# An antibody Fv against the archaeal protein AYL29_005720

The target is AYL29_005720, an archaeal protein of the UPF0145 family. The site lies across several of its strands, the end of an adjacent helix and nearby loop residues.

Target sequence: MRNVIAVTSPGIPGYRVVEVLGIVTGSSVRTRGMGGRLMAGVEAMLGGRGEAYLMELEKARDEALRELLDKTARMGGNAVISVDFETTQILEGFVVVTVYGTAVKAVPE

Starting Fv: VH: QVQLVQSGAEVKKPGASVKVSCKASGYTLTEYQMHWVRQAPGQGLEWMGYINSENGNIKYNEKFRGKATMTSDTSASTAYMELSSLRSDDTAVYYCARLTSVGLALLYWGQGTTVTVSS VL: DIVMTQSPSTLSASVGDRVTITCKASQDIYTYLAWYQQKPGKAPKLLISDASNLQSGVPSRFSGSGSGTEFTLTISSLQPDDFATYFCQQLVSSPYTFGQGTKLEIK

Structure prediction before any mutation:
Amino acid sequence: MRNVIAVTSPGIPGYRVVEVLGIVTGSSVRTRGMGGRLMAGVEAMLGGRGEAYLMELEKARDEALRELLDKTARMGGNAVISVDFETTQILEGFVVVTVYGTAVKAVPE
Amino acid sequence: QVQLVQSGAEVKKPGASVKVSCKASGYTLTEYQMHWVRQAPGQGLEWMGYINSENGNIKYNEKFRGKATMTSDTSASTAYMELSSLRSDDTAVYYCARLTSVGLALLYWGQGTTVTVSS
Amino acid sequence: DIVMTQSPSTLSASVGDRVTITCKASQDIYTYLAWYQQKPGKAPKLLISDASNLQSGVPSRFSGSGSGTEFTLTISSLQPDDFATYFCQQLVSSPYTFGQGTKLEIK
């Protein structure tokens, strides 16, 4: 499999863009389970519950990024530039992570 | 199992139009570029362009801009290529072909659609 | 437009021969080159992507090499099933041009 390079910058040092393929996105939806609200007095529980939520968010980012890279390859690209992430809570207990960028075909300079 | 099934052969008079269809199965049409390639009788392969059904991006070989129009219908899992103002030198077999998922190449090909333009 | 020039245009060979077909690009295409086989009345079949990556299901007697502007397709021991026309294609920049083809004939 050809590796797809993803960067947050508008270019990739040592490469030049030979074709712009379009906007590409990846997303992941995670549930936090029932009762995921932060409440006064829950400080003692932060280590356990907070760690679980951070792990789920990390998995969501990884999944969204993997989708972005896979889509780029199928579009004929080998790189994604200007990558950015967006995390949104759309419903109580639901978190959406979206990643997007510009899929390109790039060659060594 | 990926499969591309094209519409049947067409015989047309000069000045007419023809619309070739390419029905995709075994994958979602929006996942990959669909390319179009022609082959005149006894000749080599000539790249015509591609369409990305996901974002609407279309790239034409400039030789065919104005002659060919690529579209798609994602609900029907079908890509189309319309040829306008047909001339005898548009007589060819027209192929649709899907891009690879790994590496850059045309992996799956339709069976071809013969378009014959004659007076 | 990148011009792809194949040589020879026609090649006659016997079963068991080693056969080499050459494709030259008018400018650097790095490794963005594919090889196809086409038999009469049939759609092309992908043999090799990225200059040297053998497609699944293609016999190992087929191999590709090269980068930059010169590329070769080699059949190490020609079989009767290999008579066909072979095309290279560059996929670095639009239009994604093909070579003019090499017809391989079995003696």
């Amino acid at each position: 499999m050809r590796n797809v390079i993803a960067v947050t910058s508008p270019g990739i040092p040592g490469y030049r863009v030979v074709e712009v393929l379009g906007i590409v996105t990846g997303s992941s939806v995670r549930t936090r389970g029932m009762g995921g609200r932060l409440m006064a007095g829950v400080e003692a529980m932060l280590g356990g519950r907070g760690e679980a939520y951070l792990m789920e968010l990390e998995k969501a980012r990884d999944e969204a990024l993997r989708e972005l890279l896979d889509k780029t390859a199928r579009m004929g690209g080998n790189a994604v530039i200007s990558v950015d992430f967006e995390t949104t809570q759309i419903l109580e207990g639901f978190v959406v992570v979206t990643v997007y960028g510009t899929a390109v075909k790039a060659v060594p300079e | 199992q990926v499969q591309l099934v094209q519409s049947g052969a067409e015989v047309k008079k000069p000045g007419a139009s023809v619309k070739v269809s390419c029905k995709a199965s075994g994958y979602t049409l929006t996942e990959y570029q669909m390319h179009w390639v022609r082959q005149a009788p006894g000749q080599g392969l000539e790249w015509m362009g591609y369409i990305n059904s996901e974002n609407g991006n279309i790239k034409y070989n400039e030789k065919f801009r104005g002659k060919a129009t690529m579209t798609s219908d994602t609900s029907a899992s079908t890509a189309y290529m319309e040829l306008s103002s047909l001339r005898s030198d548009d007589t060819a077999v027209y192929y649709c072909a899907r891009l690879t998922s790994v590496g850059l190449a045309l992996l799956y090909w339709g069976q071809g659609t013969t378009v014959t333009v004659s007076s | 437009d990148i011009v792809m020039t194949q040589s020879p245009s026609t090649l006659s060979a016997s079963v068991g021969d080693r056969v080499t077909i050459t494709c030259k690009a008018s400018q650097d295409i790095y490794t963005y080159l594919a090889w196809y086989q086409q038999k009469p009345g049939k759609a092309p079949k992908l043999l090799i992507s990225d200059a040297s990556n053998l497609q699944s299901g293609v016999p190992s007697r087929f191999s590709g090499s090269g980068s930059g502007t010169e590329f070769t397709l080699t059949i190490s021991s020609l079989q009767p099933d290999d008579f066909a026309t072979y095309f290279c294609q560059q996929l670095v920049s639009s239009p994604y041009t093909f070579g003019q083809g090499t017809k391989l004939e079995i003696k």

Binder residues are marked HC (heavy chain) or LC (light chain), and all others belong to the target. Numbering is sequential along each chain and follows no antibody scheme. Every structure and outcome here is a computed prediction, with no measurement behind it. Each variant is built from, and compared with, the best design so far, called the incumbent.

## CDR-H1, CDR-L2 and CDR-L3

Incorporating tyrosine in place of HC Glu31 and alanine in place of LC Gln55 is predicted to leave affinity about the same. In CDR-H1, the glutamate only grazes target Arg74, whereas the ring rests against it. HC Glu54 also gains a salt bridge to target Lys71, while LC position 55, in CDR-L2, has no lasting contact either way. The added contacts bring no evident benefit, and the starting design stays.

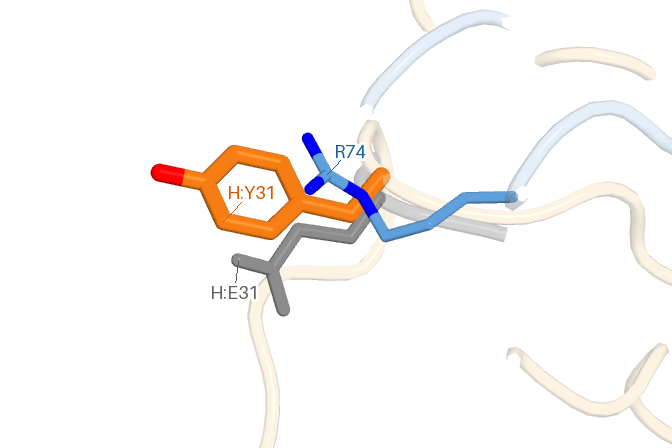
Tyrosine in place of HC Glu31 beside target Arg74, with the old side chain gray, the new one orange and the target's residues blue. These views use one predicted model apiece and draw its polar contacts as dashes; only those that persist from model to model count as bonds in the text.

With threonine in place of LC Ser93, the binder is predicted to grip the target better. This CDR-L3 serine has no stable partner, but threonine hydrogen-bonds to the backbone of target Val18. Its branched side chain may hold the hydroxyl in a useful orientation. This variant becomes the incumbent.

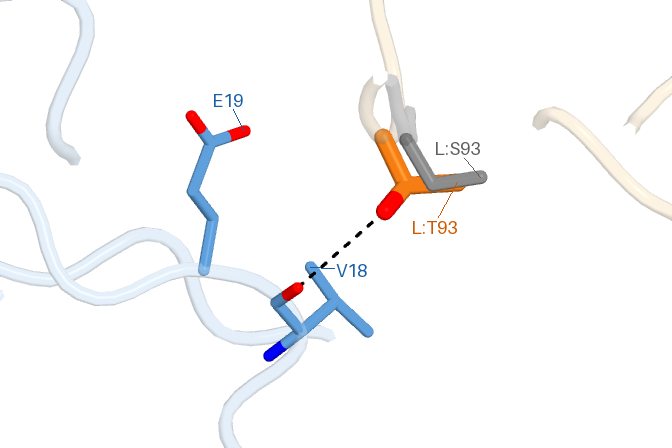
Threonine in place of LC Ser93, with target Val18 and Glu19.

Predicted affinity with phenylalanine in place of LC Tyr96 is severely compromised. The CDR-L3 tyrosine hydrogen-bonds to target Glu19 and Lys105, and the variant cannot be placed reliably on the target. Only the hydroxyl is removed, which suggests that this incumbent depends on a polar group between those charged residues.

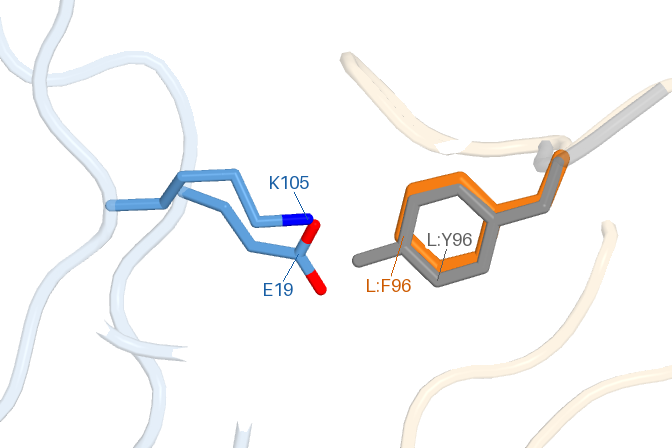
Phenylalanine in place of LC Tyr96, overlaid on the earlier design's pose, with target Glu19 and Lys105.

## Loops facing the strands and helix

If arginine in place of HC Asn57 is tested together with valine in place of LC Tyr96, it is expected to come out far behind the incumbent. The CDR-H2 asparagine bonds to the backbone of target Leu21, and the tyrosine to Glu19 and Lys105. No dependable pose emerges for the variant. Losing the tyrosine hydroxyl could be explanation enough, so arginine's own effect is unknown.

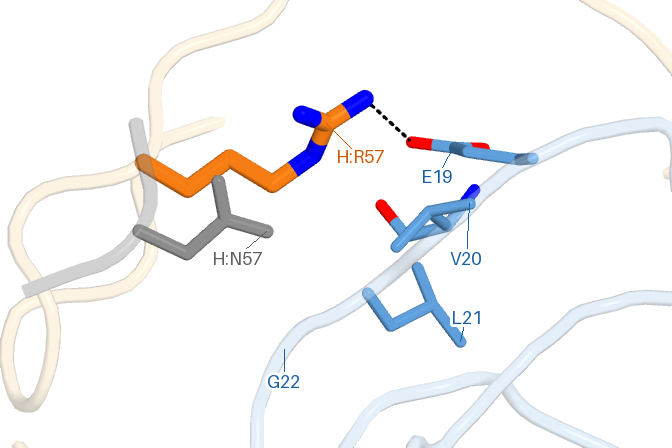
Arginine in place of HC Asn57, with target Glu19, Val20, Leu21 and Gly22.

The variant with leucine in place of HC Ser101 and serine in place of LC Tyr32 is predicted to lose much of its affinity. In the incumbent, the CDR-H3 serine lies against target Ala73 and Arg74, and the CDR-L1 tyrosine hydrogen-bonds to Asn78. Leucine may crowd the helix, or serine may fall short of Asn78, but the new pose is uncertain and the two effects cannot be separated.

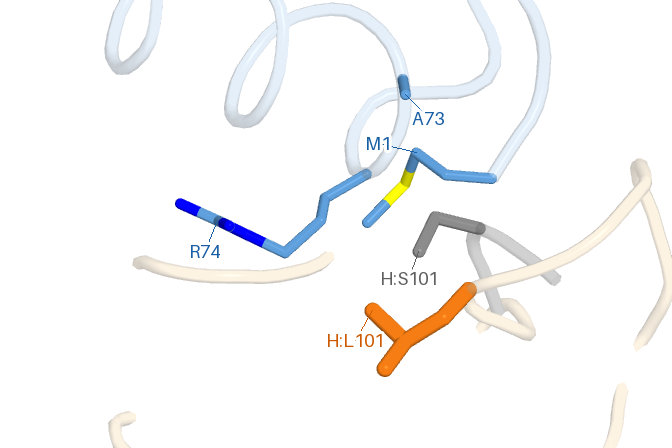
Leucine in place of HC Ser101, overlaid on the earlier design's pose, with target Met1, Ala73 and Arg74.

Modelled binding with tryptophan in place of LC Leu91 is greatly impaired. This CDR-L3 leucine bonds to target Lys105 through its backbone, which tryptophan could in principle also do. The variant has no trustworthy pose, but the bulky indole may distort the loop that presents that backbone.

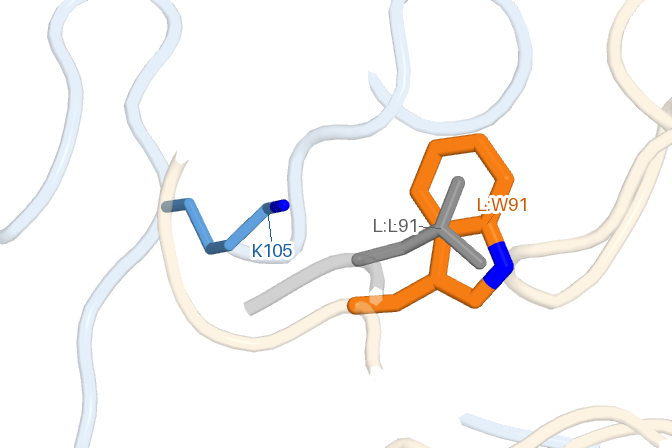
Tryptophan in place of LC Leu91, with target Lys105.

Incorporating valine in place of HC Asn57 and aspartate in place of LC Leu91 is predicted to reduce affinity. The original residues bond to the target's Leu21 backbone and to Lys105, respectively, and the new contacts are unresolved. Valine cannot make a side-chain hydrogen bond, and aspartate puts a charge in a hydrophobic position. This pair alone does not show which matters.

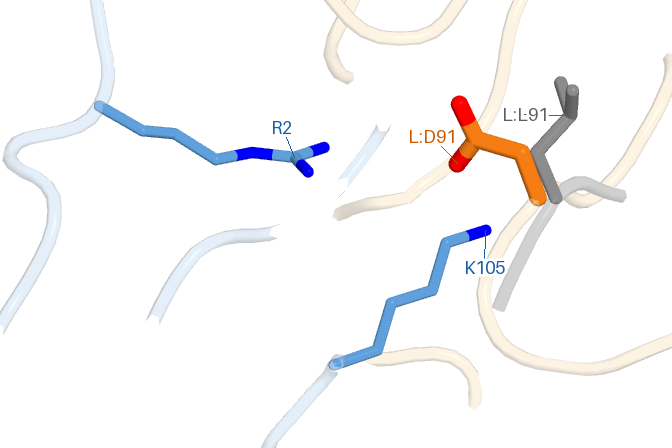
Aspartate in place of LC Leu91, with target Arg2 and Lys105.

With arginine in place of LC Tyr30, the binder is expected to hold the target less well. The CDR-L1 tyrosine lies against target Val107 and Pro108 and bonds to the proline's backbone. Arginine's placement is unclear, but a flexible, charged side chain is probably a poor substitute for a ring on this nonpolar patch.

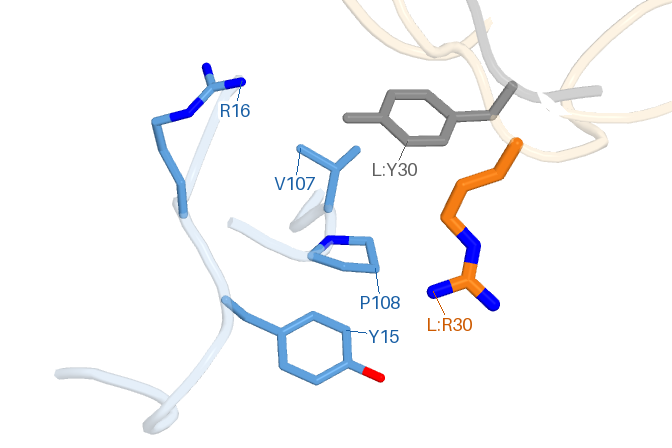
Arginine in place of LC Tyr30, with target Tyr15, Arg16, Val107 and Pro108.

Computed affinity with glutamate in place of LC Val92 is badly compromised. The CDR-L3 valine only brushes target Val18, Lys105 and Val107, and the variant yields no convincing complex. Such light contacts do not explain so large a loss, though a carboxylate near two target valines may be costly to shield from water. The incumbent still carries only the LC Thr93 mutation.

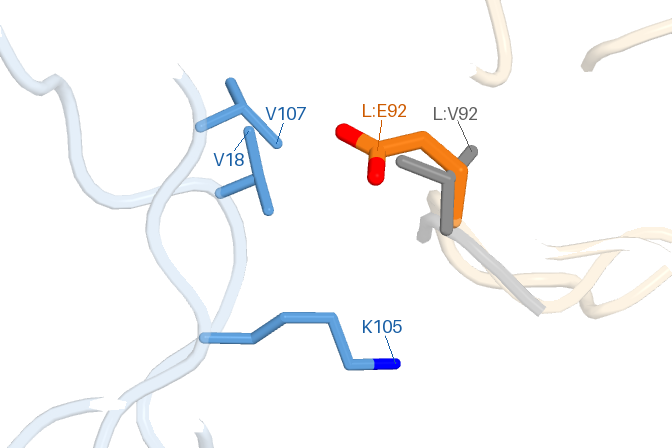
Glutamate in place of LC Val92, overlaid on the earlier design's pose, with target Val18, Lys105 and Val107.

## CDR-H2 beside target Leu21

If glycine in place of HC Asn57 is tested, it is predicted to finish behind the incumbent. The asparagine bonds to the backbone of target Leu21, while the glycine variant has no well-defined pose. Removing the side chain may leave a gap or make CDR-H2 too flexible.

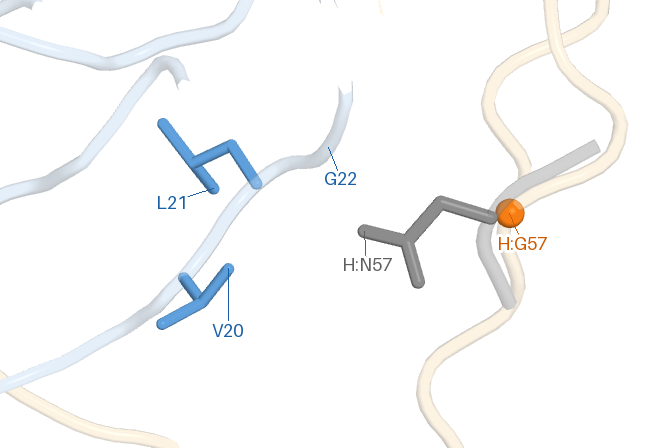
Glycine in place of HC Asn57, with target Val20, Leu21 and Gly22.

The variant with valine alone in place of HC Asn57 is predicted to gain a great deal of affinity. Valine gives up the bond to target Leu21 and only skims Leu21 and Gly22, but contacts shift elsewhere. HC Lys59 gains a salt bridge to target Glu19 and a bond to the Val20 backbone, the LC Val92 backbone bonds to Lys105, and HC Tyr50 loses its bond to Glu19.

A compact, branched residue may seat the loop better than asparagine or glycine does. The result also points to LC Asp91 as the liability in the earlier pairing. HC Val57 joins LC Thr93 in the new incumbent.

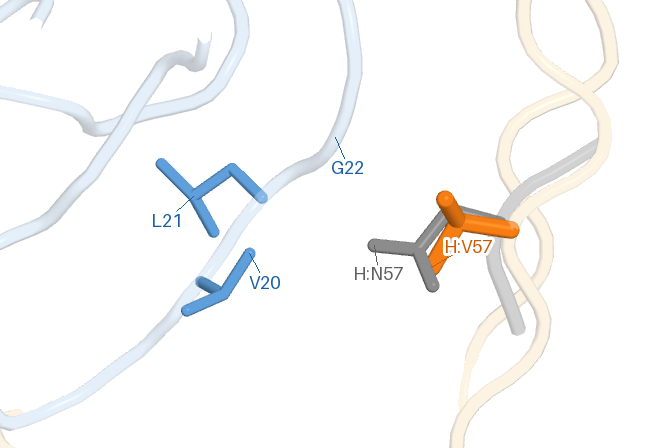
Valine in place of HC Asn57, with target Val20, Leu21 and Gly22.

## CDR-L2 and the heavy-chain loops

Predicted binding with serine in place of LC Asn53 is preserved. Neither residue keeps a contact with the target from this CDR-L2 position, so exchanging small polar groups plausibly matters little. The incumbent stays.

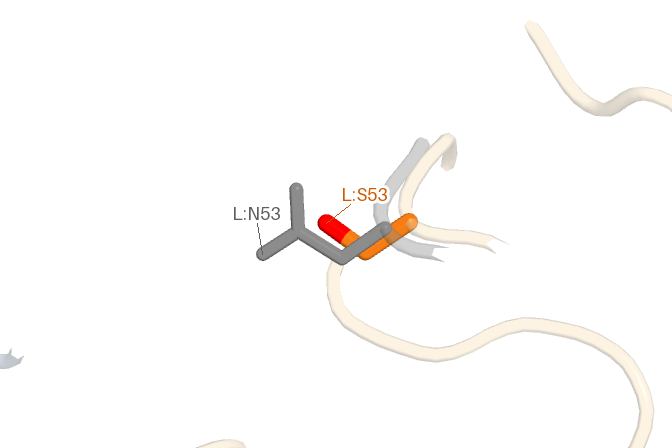
Serine in place of LC Asn53, with no target residue near enough to draw.

Incorporating proline in place of HC Gln33 and aspartate in place of HC Val102 is predicted to boost affinity. In CDR-H1, glutamine's bond to the target Met75 backbone gives way to proline packing against that methionine. In CDR-H3, valine has no steady partner, while aspartate lightly meets target Arg2 and Ala73.

The HC Glu31 backbone gains a bond to target Arg74, and HC Gly103 forms a backbone-to-backbone bond with Ala73. Lost are the packing of HC Leu99 on Met75 and HC Leu104 on Gly76, and the LC Val92 bond to Lys105. A closer fit around the helix end may outweigh these losses, though neither mutation can be credited alone. Both are carried forward.

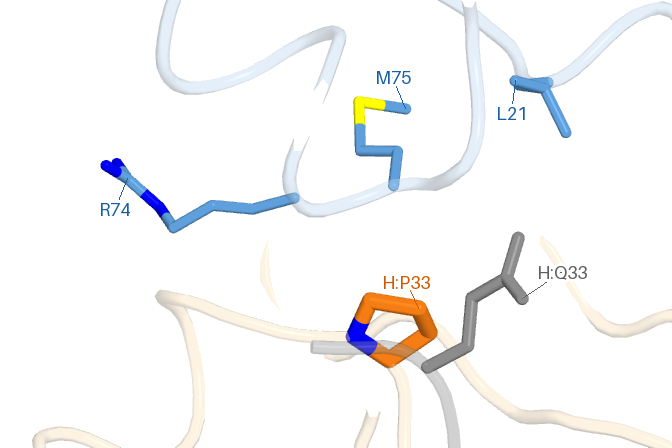
Proline in place of HC Gln33, with target Leu21, Arg74 and Met75.

With aspartate in place of HC Tyr50, the modelled grip is about the same. The CDR-H2 tyrosine by now only grazes target Val20 and Leu21, and aspartate makes no lasting contact. HC Lys59 trades its salt bridge with Glu19 for packing. The HC Leu99 and LC Val92 contacts return, while the HC Glu31 bond and the packing of LC Thr93 on Val18 disappear. These shifts may cancel, and the mutation is not kept.

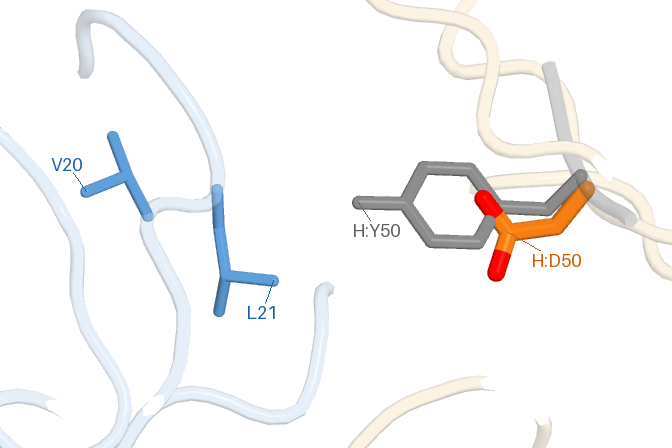
Aspartate in place of HC Tyr50, with target Val20 and Leu21.

Expected affinity with aspartate in place of HC Glu54 is essentially unaltered. The CDR-H2 glutamate forms a salt bridge with target Lys71, which the shorter aspartate scarcely reaches, and LC Thr93 stops packing against Val18. The bridge seems to contribute little, as is common for exposed charge pairs. Glutamate stays.

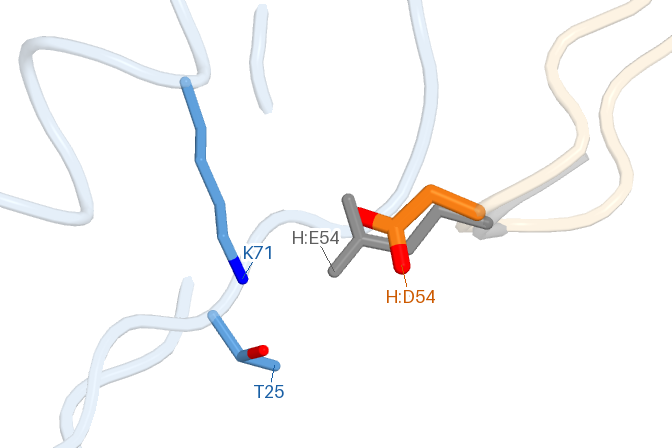
Aspartate in place of HC Glu54, with target Thr25 and Lys71.

If aspartate in place of HC Glu54 is tested with alanine in place of LC Gln55, it is predicted to come out level with the incumbent. The bridge to target Lys71 again fades to a slight touch, and LC position 55 has no stable contact before or after. Both positions appear tolerant, and neither mutation is adopted.

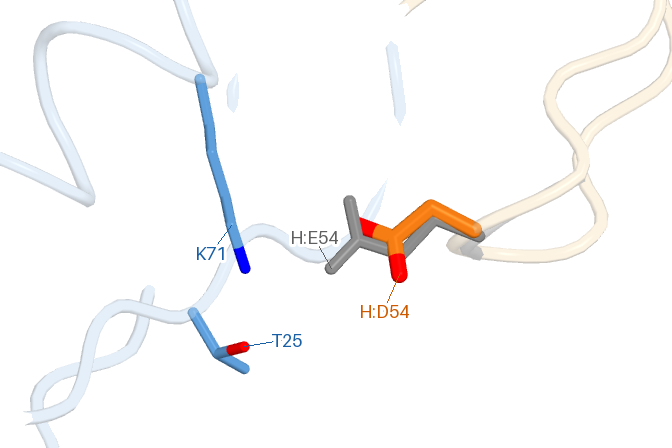
Aspartate in place of HC Glu54 in the paired variant, with target Thr25 and Lys71.

## CDR-L3 and CDR-H3

The variant with tryptophan in place of LC Tyr96 is predicted to keep the incumbent's affinity. In this background the tyrosine no longer makes its earlier hydrogen bonds and only brushes target Glu19 and Leu21. Tryptophan sits just as lightly against Glu19, Met75 and Gly76. The contrast with phenylalanine may reflect the indole's polar NH, or an interface that now relies less on this position. Tyrosine is retained.

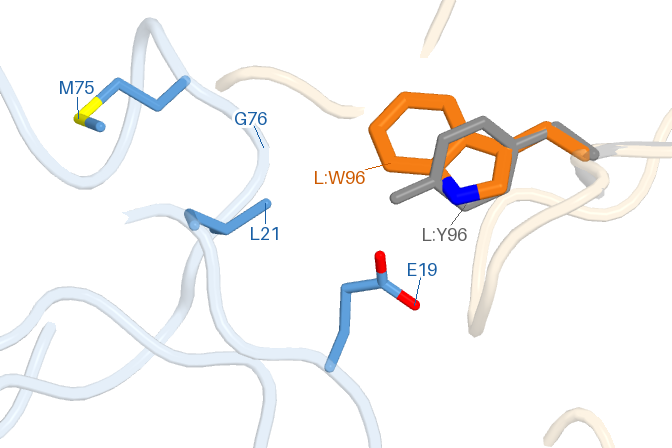
Tryptophan in place of LC Tyr96, with target Glu19, Leu21, Met75 and Gly76.

Computed binding with threonine in place of HC Ser101 is preserved. Both residues make marginal contact with target Ala73 and Arg74, so CDR-H3 seems to accommodate the extra methyl group without profiting from it. The incumbent is unchanged.

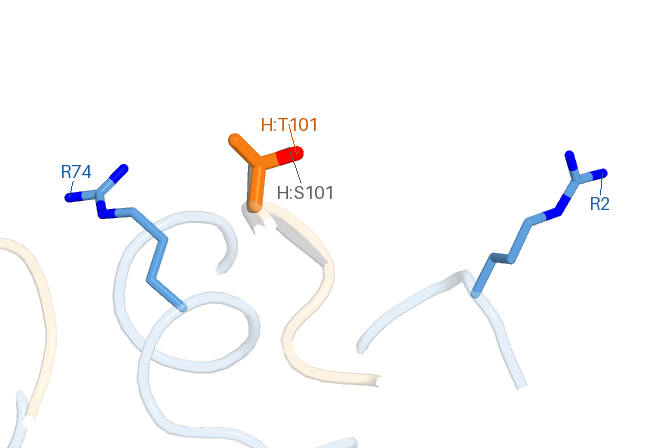
Threonine in place of HC Ser101, with target Arg2 and Arg74.

## The whole interface

The best design overall carries LC Thr93, HC Val57, HC Pro33 and HC Asp102. It is predicted to bind far better than the start, with a confidently modelled interface.

Final Fv: VH: QVQLVQSGAEVKKPGASVKVSCKASGYTLTEYPMHWVRQAPGQGLEWMGYINSENGVIKYNEKFRGKATMTSDTSASTAYMELSSLRSDDTAVYYCARLTSDGLALLYWGQGTTVTVSS VL: DIVMTQSPSTLSASVGDRVTITCKASQDIYTYLAWYQQKPGKAPKLLISDASNLQSGVPSRFSGSGSGTEFTLTISSLQPDDFATYFCQQLVTSPYTFGQGTKLEIK

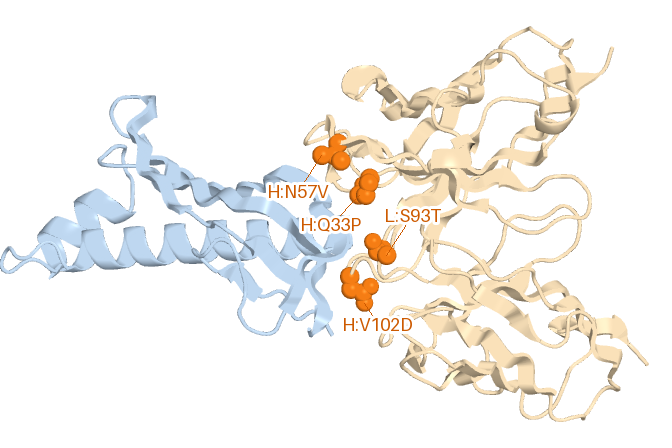
The final complex, with the target pale blue, the binder pale orange and side chains that differ from the start as orange spheres.

Along the target strand from Val18 to Ile23, the predictions favor polar partners for the backbone and for Glu19. LC Thr93 bonds to Val18 and Glu19, LC Ser94 to Glu19, HC Lys59 to Glu19 and Val20, and HC Asn55 to Leu21 and Ile23. Beside them, valine is preferred to asparagine or glycine at HC position 57.

At the helix end, they favor HC Pro33 against target Met75, taken together with HC Asp102. HC Tyr32 rests on Arg74, and HC Glu31 and HC Gly103 supply backbone bonds. Around target Asn78 and Lys105 to Pro108, they favor tyrosines at LC positions 30 and 32, although the latter is never varied alone, and modest aliphatic residues at LC positions 91 and 92.

The predictions argue against tryptophan or aspartate at LC position 91, glutamate at LC position 92 and arginine at LC position 30. LC position 96 is safest as an aromatic residue with a hydrogen-bond donor, and HC position 101 as a small polar one. The mutations tried in CDR-L2 and at HC positions 31, 50 and 54 offer no predicted gain.